# Mutating a minibinder against an archaeal LpdD-like protein

Our target was an LpdD-like chaperone-like domain-containing protein from Archaea.

Here was its sequence: MIMAGEGKHRVWLRKQELDKGLVLMLGGGESSHVGGAAYVTPDGDEDIMEVKGHHDMKVLLPIARGACEKYGVPVMAVGGIHIENASKSDIELLVSNCMELLKCI

And here was the starting binder: NKEEEDSLKSLLKWAEQQIRELRRELRRLKRENKGKRTKKGKREIKRAKRKLRAMIIFAEAAKMLLEEEENQ

Co-folded model of the target and the binder:
């Protein structure tokens, strides 16, 4: 399990390798929640399954794209991050911390 | 740990709901496109099948990880 950030801005990523792909699970913030899933393939297909009212695709999709480019396999990134009444700076720090997770996979 | 385990349980529950919805959507698409053979209809069915397979694979991965967490 890979972690970045501290306090309410802490995020984590867990990687599960499968025979034909990679599953990434994202959580953190004040609470982890189900924000959606991003599925990216080496053929260039992208599928998004977003929970209504959630905007976790800002991090899930880039993570799925980055891992797919790195490993050359289909990737499913699933999860979400929640901070109650998040400010713009909270969101920017969460995104930055999630990009740090991507560097470590 | 407890936070990760709770998150996995929620993700699995969500994935199972997505599987049910995707199966329903796939049945609808097949009915609406029966005998039509349009490029759009074929693409929609292919996309729904791909999403369904991905969600099934994710659900199995989540179950495996939950089993590991409970055995720690």
């Amino acid at each position: 399990m890979i972690m970045a950030g501290e306090g309410k801005h802490r995020v984590w990523l867990r990687k599960q390798e499968l025979d034909k792909g990679l599953v990434l699970m994202l959580g953190g913030g004040e609470s982890s929640h189900v924000g959606g899933a991003a599925y990216v393939t080496p053929d260039g297909d992208e599928d998004i399954m977003e929970v209504k009212g959630h905007h976790d695709m800002k991090v899930l999709l880039p993570i799925a794209r980055g891992a797919c480019e790195k490993y050359g396999v289909p990737v499913m990134a699933v999860g979400g991050i929640h901070i109650e009444n998040a400010s713009k700076s909270d969101i920017e720090l969460l995104v930055s911390n999630c990009m740090e997770l991507l560097k470590c996979i | 740990n407890k936070e990760e385990e709770d998150s996995l349980k929620s993700l699995l529950k969500w994935a199972e709901q997505q599987i049910r919805e995707l199966r329903r959507e796939l049945r609808r698409l097949k009915r609406e496109n029966k005998g039509k053979r349009t490029k759009k209809g074929k693409r929609e069915i292919k996309r729904a099948k791909r999403k369904l397979r991905a969600m099934i694979i994710f659900a199995e991965a989540a179950k495996m990880l939950l089993e590991e967490e409970e055995n720690q």

Every structure and outcome that follows was computed, and none was checked by experiment.

## Candidate 1

For glutamate 4 to lysine with tryptophan 14 to leucine, computed binding was far weaker than for the template, our best design so far. The binder's Glu4 had formed a salt bridge with target Arg14, while Trp14 had covered a hydrophobic patch including target Val34, Val51 and Val78. No reliable pose emerged, and either the reversed charge or the smaller side chain could have been responsible.

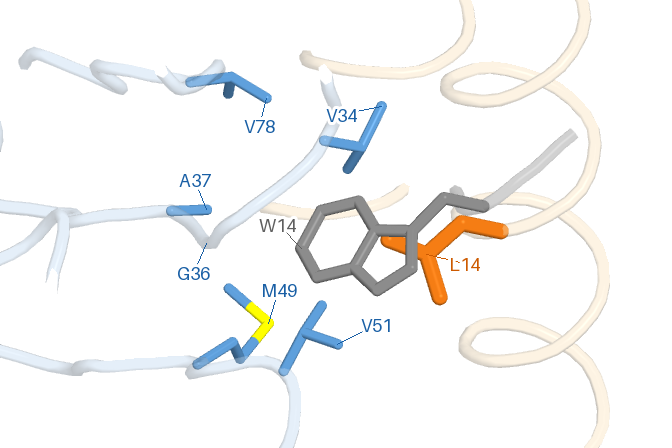
Tryptophan 14 (gray) to leucine (orange), with target residues including Val34, Val51 and Val78 in blue. The close-ups each come from a single predicted structure, whose polar contacts are dashed; the text goes by what most predictions agree on, which may be fewer bonds.

## Candidate 2

With tryptophan 14 to arginine and arginine 47 to phenylalanine, the binder was predicted to associate far less readily than the template. Its placement was uncertain, but a charge probably suited the valine patch poorly, and phenylalanine could not keep the salt bridge to target Asp47.

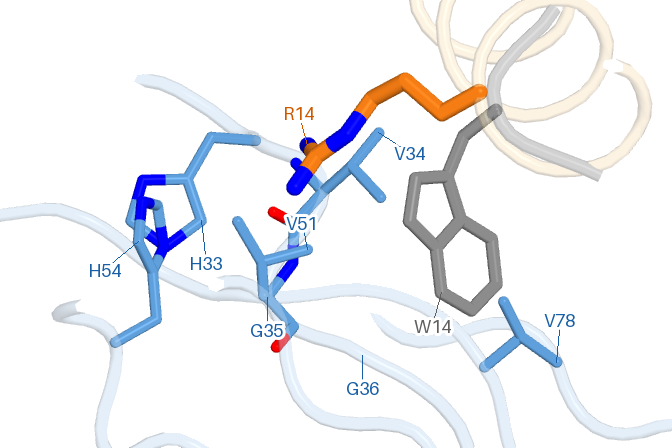
Tryptophan 14 to arginine, laid onto the template's pose beside target Val34, Val51 and Val78.

## Candidate 3

After serine 10 to lysine and phenylalanine 58 to tyrosine, predicted binding deteriorated. The binder's Ser10 had only grazed target Val34, whereas Phe58 had nestled among target Val23, Met25, Met76 and Val78. Burying a hydroxyl there may have been costly, though no dependable pose confirmed it.

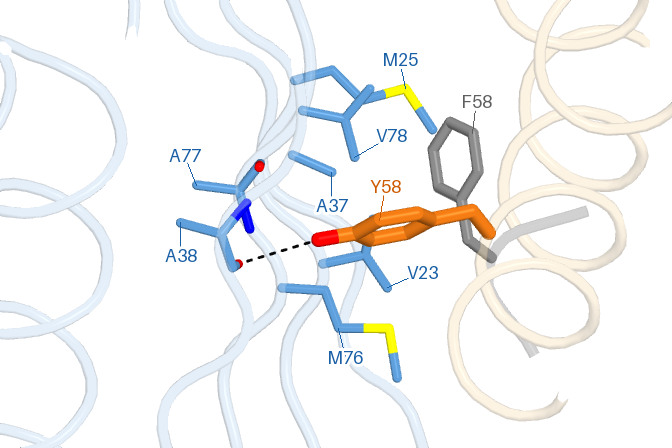
Phenylalanine 58 to tyrosine among target Val23, Met25, Met76 and Val78.

## Candidate 4

With lysine 51 to glutamate and leucine 65 to lysine, modelled engagement faded sharply, leaving no convincing pose. Binder Lys51 had rested against target Asp47 and Met49, and binder Leu65 against target Gln16 and Met25. Plausibly, the glutamate repelled Asp47, or the new lysine spoiled a greasy contact.

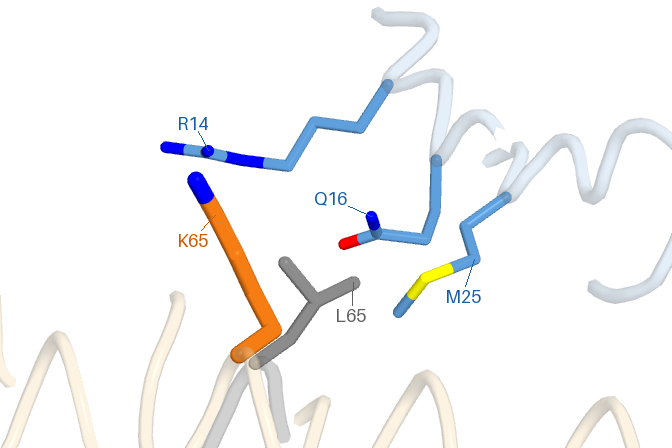
Leucine 65 to lysine beside target Arg14, Gln16 and Met25.

## Candidate 5

Leucine 11 to asparagine with tryptophan 14 to leucine gave a far poorer predicted binder than the template. Both original side chains had pressed on target Val34 and Val78. The new arrangement was unresolved, but that patch presumably lost much of its nonpolar cover.

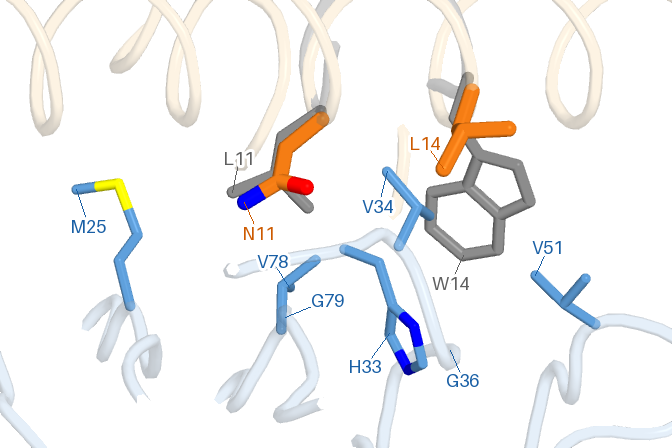
Leucine 11 to asparagine and tryptophan 14 to leucine, overlaid on the template's pose near target Val34 and Val78.

## Candidate 6

Given arginine 47 to isoleucine and arginine 53 to lysine, the candidate was expected to roughly equal the template in binding, and it was not kept. The salt bridge from position 47 to target Asp47 disappeared, while position 53 made no lasting contact either way. Binder Glu4 gained packing on target Met1 and Trp12. So that bridge seemed dispensable.

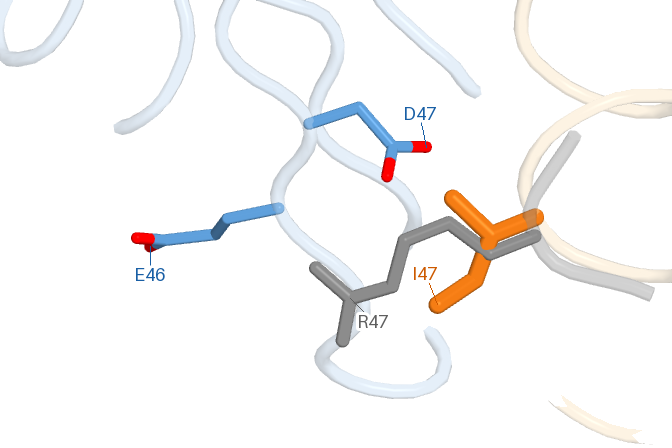
Arginine 47 to isoleucine beside target Glu46 and Asp47.

## Candidate 7

For leucine 8 to glycine with leucine 11 to valine, the computation gave weaker binding and no trustworthy pose. The first leucine had touched target Met25, and the second target Val34, Val78 and Gly79. Shorter replacements may have left gaps, and both also favor helices less than leucine does.

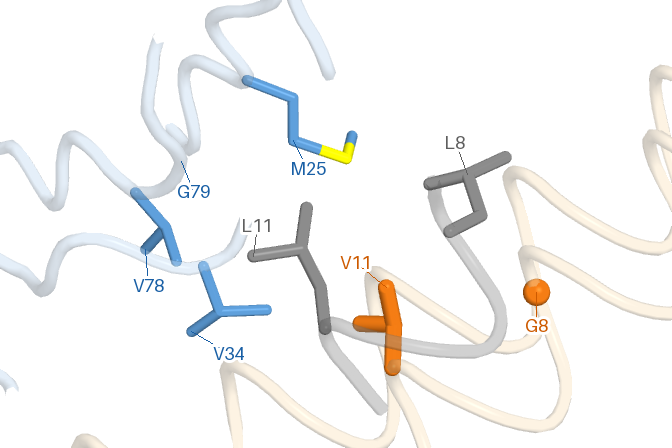
Leucine 8 to glycine and leucine 11 to valine, placed on the template's pose near target Met25, Val34 and Val78.

## Candidate 8

The candidate carrying glutamate 4 to proline and glutamate 69 to isoleucine was predicted to associate less readily. Both glutamates, one on each binder helix, had formed salt bridges with target Arg14. The pose was uncertain, but neither replacement could offer that arginine a negative charge.

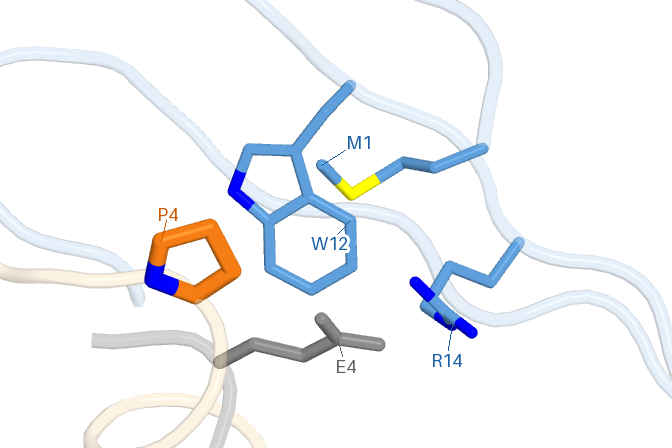
Glutamate 4 to proline near target Met1, Trp12 and Arg14.

## Candidate 9

With glutamate 3 to leucine and lysine 51 to tyrosine, predicted binding deteriorated greatly, and no clear pose remained. Binder Glu3 had paired with target Arg10 and hydrogen-bonded to target Ser32, and leucine could do neither. The tyrosine also removed a possibly helpful positive charge beside target Asp47.

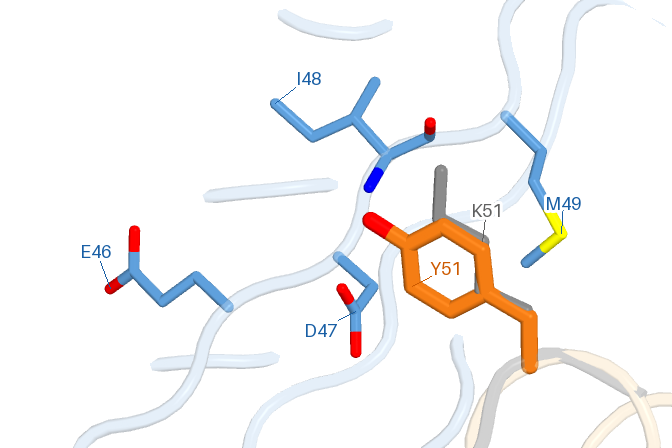
Lysine 51 to tyrosine, superimposed on the template's pose beside target Asp47 and Met49.

## Candidate 10

After leucine 11 to threonine and tryptophan 14 to alanine, modelled engagement fell steeply. The binder could not be placed with confidence. I would infer that these small side chains could not cover target Val34 and Val78 as the originals had.

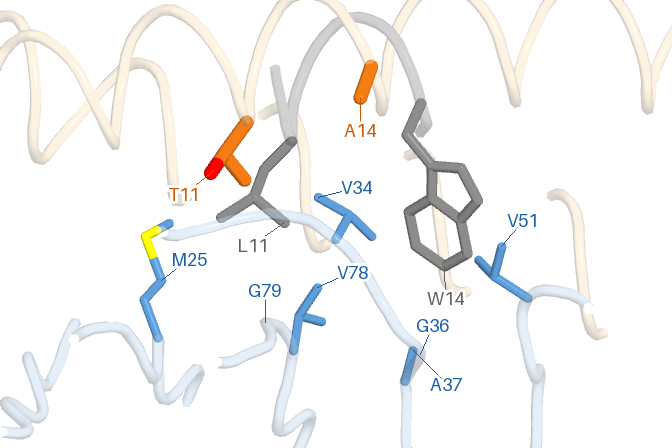
Leucine 11 to threonine and tryptophan 14 to alanine near target Val34, Val51 and Val78.

## Candidate 11

Methionine 55 to aspartate with phenylalanine 58 to valine made a much poorer binder in the prediction, with no settled pose. Both original residues had leaned on target Met76 and its hydrophobic neighbors. Adding a charge and removing a ring probably disrupted that cluster, though their effects could not be separated.

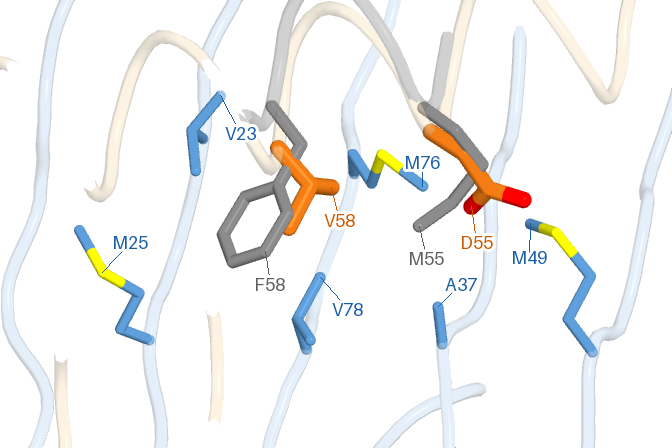
Methionine 55 to aspartate and phenylalanine 58 to valine, laid onto the template's pose near target Met49, Met76 and Val78.

## Candidate 12

Given lysine 51 to histidine and glutamate 69 to tryptophan, binding was expected to fall short of the template's. The new contacts were uncertain, but the old residues had complemented the charges of target Asp47 and Arg14, which largely neutral rings presumably did less well.

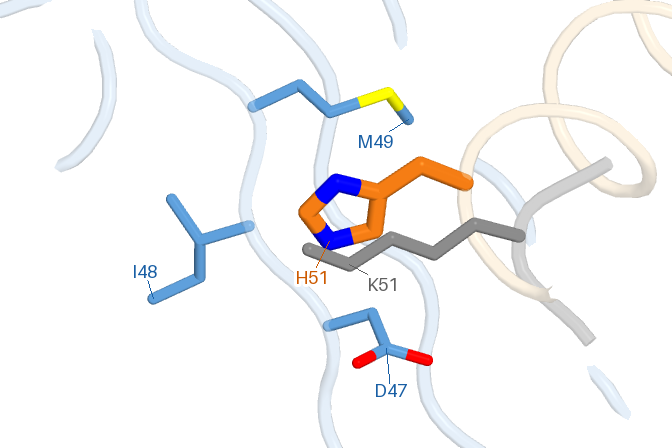
Lysine 51 to histidine beside target Asp47, Ile48 and Met49.

## Candidate 13

For leucine 8 to isoleucine with alanine 61 to glycine, computed binding was far tighter, and this became the template. Binder Ile8 kept the contact with target Met25 and added target Trp12. Position 61 still only brushed target Gln16, Leu18 and Val23.

Elsewhere, binder Glu4 gained packing on target Met1 and Trp12, and binder Leu11 on target Met25. The binder's Glu3 lost its bridge to target Arg10, and its Leu65 lost packing on target Gln16. The first helix may have seated more snugly, but neither mutation could be credited alone.

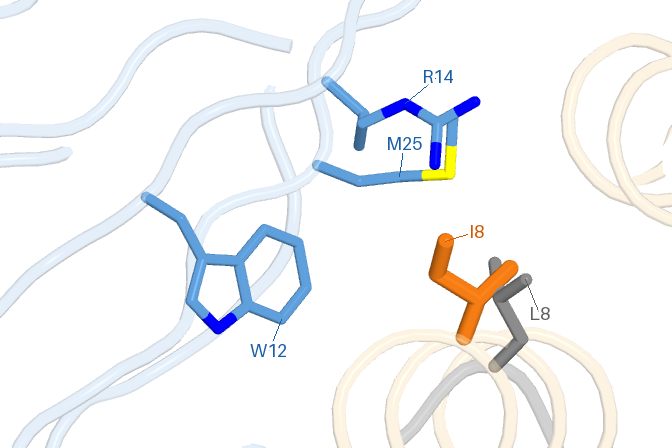
Leucine 8 to isoleucine near target Trp12, Arg14 and Met25.

## Candidate 14

With isoleucine 8 to aspartate and lysine 51 to tyrosine, the binder was predicted to associate far less readily than the new template, and it had no reliable pose. Aspartate probably fitted poorly against target Trp12 and Met25. But recall that the same tyrosine, replacing the lysine beside target Asp47, had accompanied a large loss before.

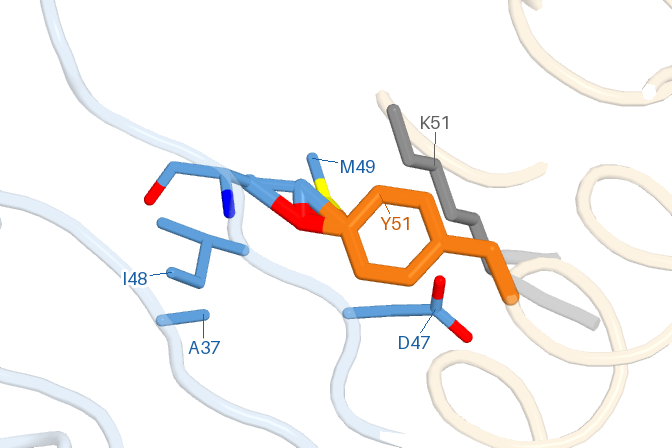
Lysine 51 to tyrosine near target Ala37, Asp47 and Met49.

## Candidate 15

After serine 10 to alanine and tryptophan 14 to lysine, predicted binding deteriorated severely, leaving the pose in doubt. The serine had scarcely met target Val34, so the likelier cause was trading a broad ring for a charged chain over the target's valines.

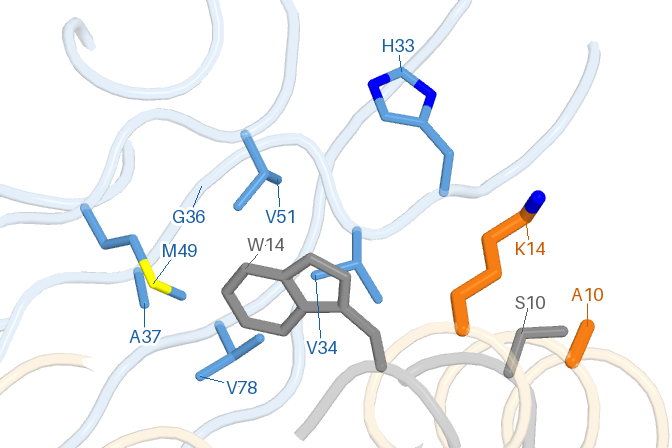
Serine 10 to alanine and tryptophan 14 to lysine near target Val34, Val51 and Val78.

## Candidate 16

With leucine 11 to methionine and methionine 64 to glutamine, modelled engagement intensified, and both mutations entered the template. Binder Met11 retained contacts with target Met25, Val34, Val78 and Gly79, while position 64 eased off target Leu18. Target Gln16 gained packing from binder Leu65 and a hydrogen bond from binder Glu68. The benefit may therefore have come from small adjustments across the interface.

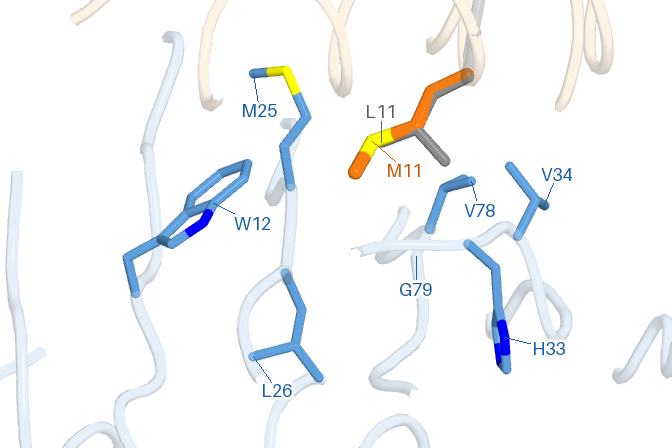
Leucine 11 to methionine among target Met25, Val34, Val78 and Gly79.

## Candidate 17

Isoleucine 57 to leucine with leucine 65 to alanine gave a better predicted binder, which became the template. Binder Leu57 reached target Leu18 as well as Lys20. The smaller Ala65 kept target Met25 but released Arg14 and Gln16, perhaps making room for its neighbors: binder Gln64 now packed on Gln16, and binder Glu68 bridged to Arg14.

Meanwhile, binder Met11 exchanged target Val78 for Trp12, and binder Trp14 lost target Gly36. Neither mutation was tested alone.

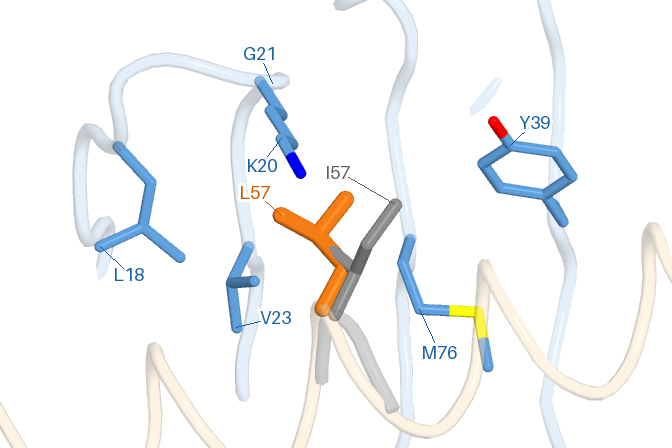
Isoleucine 57 to leucine near target Leu18, Lys20 and Val23.

## Candidate 18

Given glutamate 4 to methionine and alanine 54 to glycine, binding was expected to about match the template, which stayed. Position 4 lost its salt bridge, by then to target Arg10, but added packing on target Arg14. Binder Gly54 hardly reached target Tyr39 and Met76, where alanine had packed. New contacts, including binder Gln18 and Leu22 on target Met49, may have compensated.

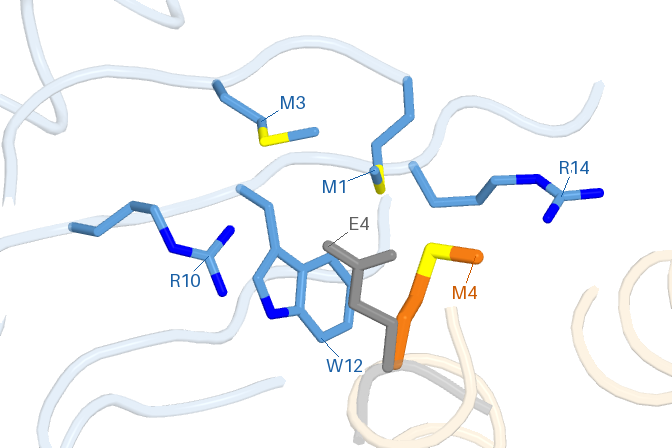
Glutamate 4 to methionine near target Met1, Arg10, Trp12 and Arg14.

## Candidate 19

For glutamate 4 to methionine with arginine 47 to lysine, computed binding was essentially unaltered, and neither mutation was kept. Binder Met4 preserved packing on target Met1 and Trp12. The two positions lost their bridges to target Arg10 and Asp47, although binder Glu3 picked up Arg10. Those charge pairs again seemed expendable.

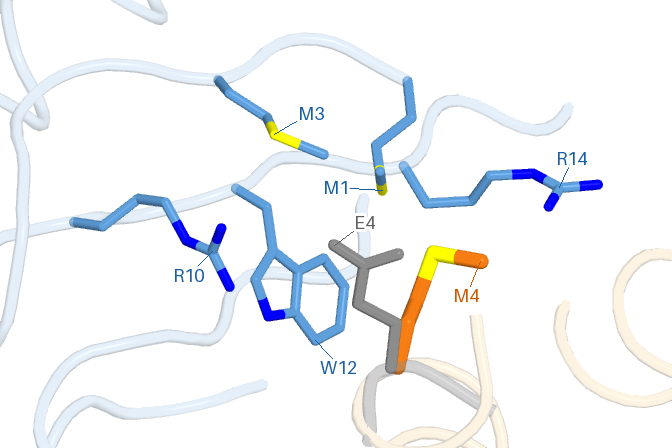
Glutamate 4 to methionine beside target Met1, Arg10 and Trp12.

## What the predictions favored

The best design overall was candidate 17: NKEEEDSIKSMLKWAEQQIRELRRELRRLKRENKGKRTKKGKREIKRAKRKLRAMILFAEGAKQALEEEENQ

It carried leucine 8 to isoleucine, leucine 11 to methionine, isoleucine 57 to leucine, alanine 61 to glycine, methionine 64 to glutamine and leucine 65 to alanine. Its interface was confidently modelled, and its predicted binding far surpassed the starting design's.

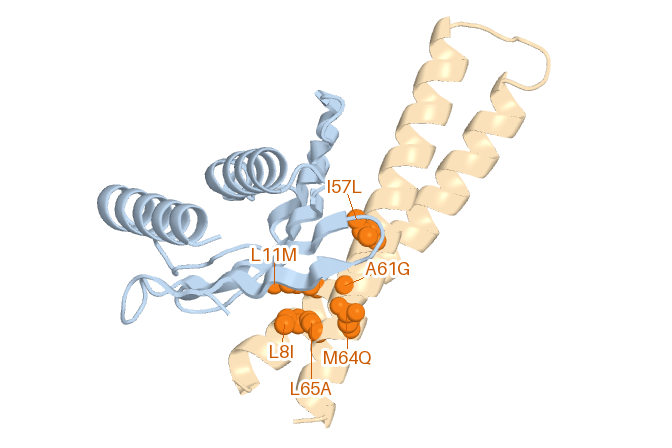
The final complex, with the target pale blue, the binder pale orange and the mutated side chains as orange spheres.

So what did this target want? Because mutations came in pairs, the lessons were inferences. Above all, the predictions favored nonpolar cover for the target's strands and adjoining loops. That meant binder Trp14 over the valine patch, Phe58 and Met55 against target Met76, and substantial hydrophobic side chains at binder positions 8, 11 and 57. Small residues fitted at 54, 61 and 65.

Around that core, the favored binder set Glu68 and Glu69 against target Arg14, Gln64 against target Gln16, and Arg50 and Lys51 beside target Asp47. The salt bridges from binder positions 4 and 47 appeared optional. What the predictions discouraged was replacing Trp14, Phe58, Lys51 or Glu69, shrinking positions 8 and 11, or bringing polar or charged groups onto the hydrophobic face.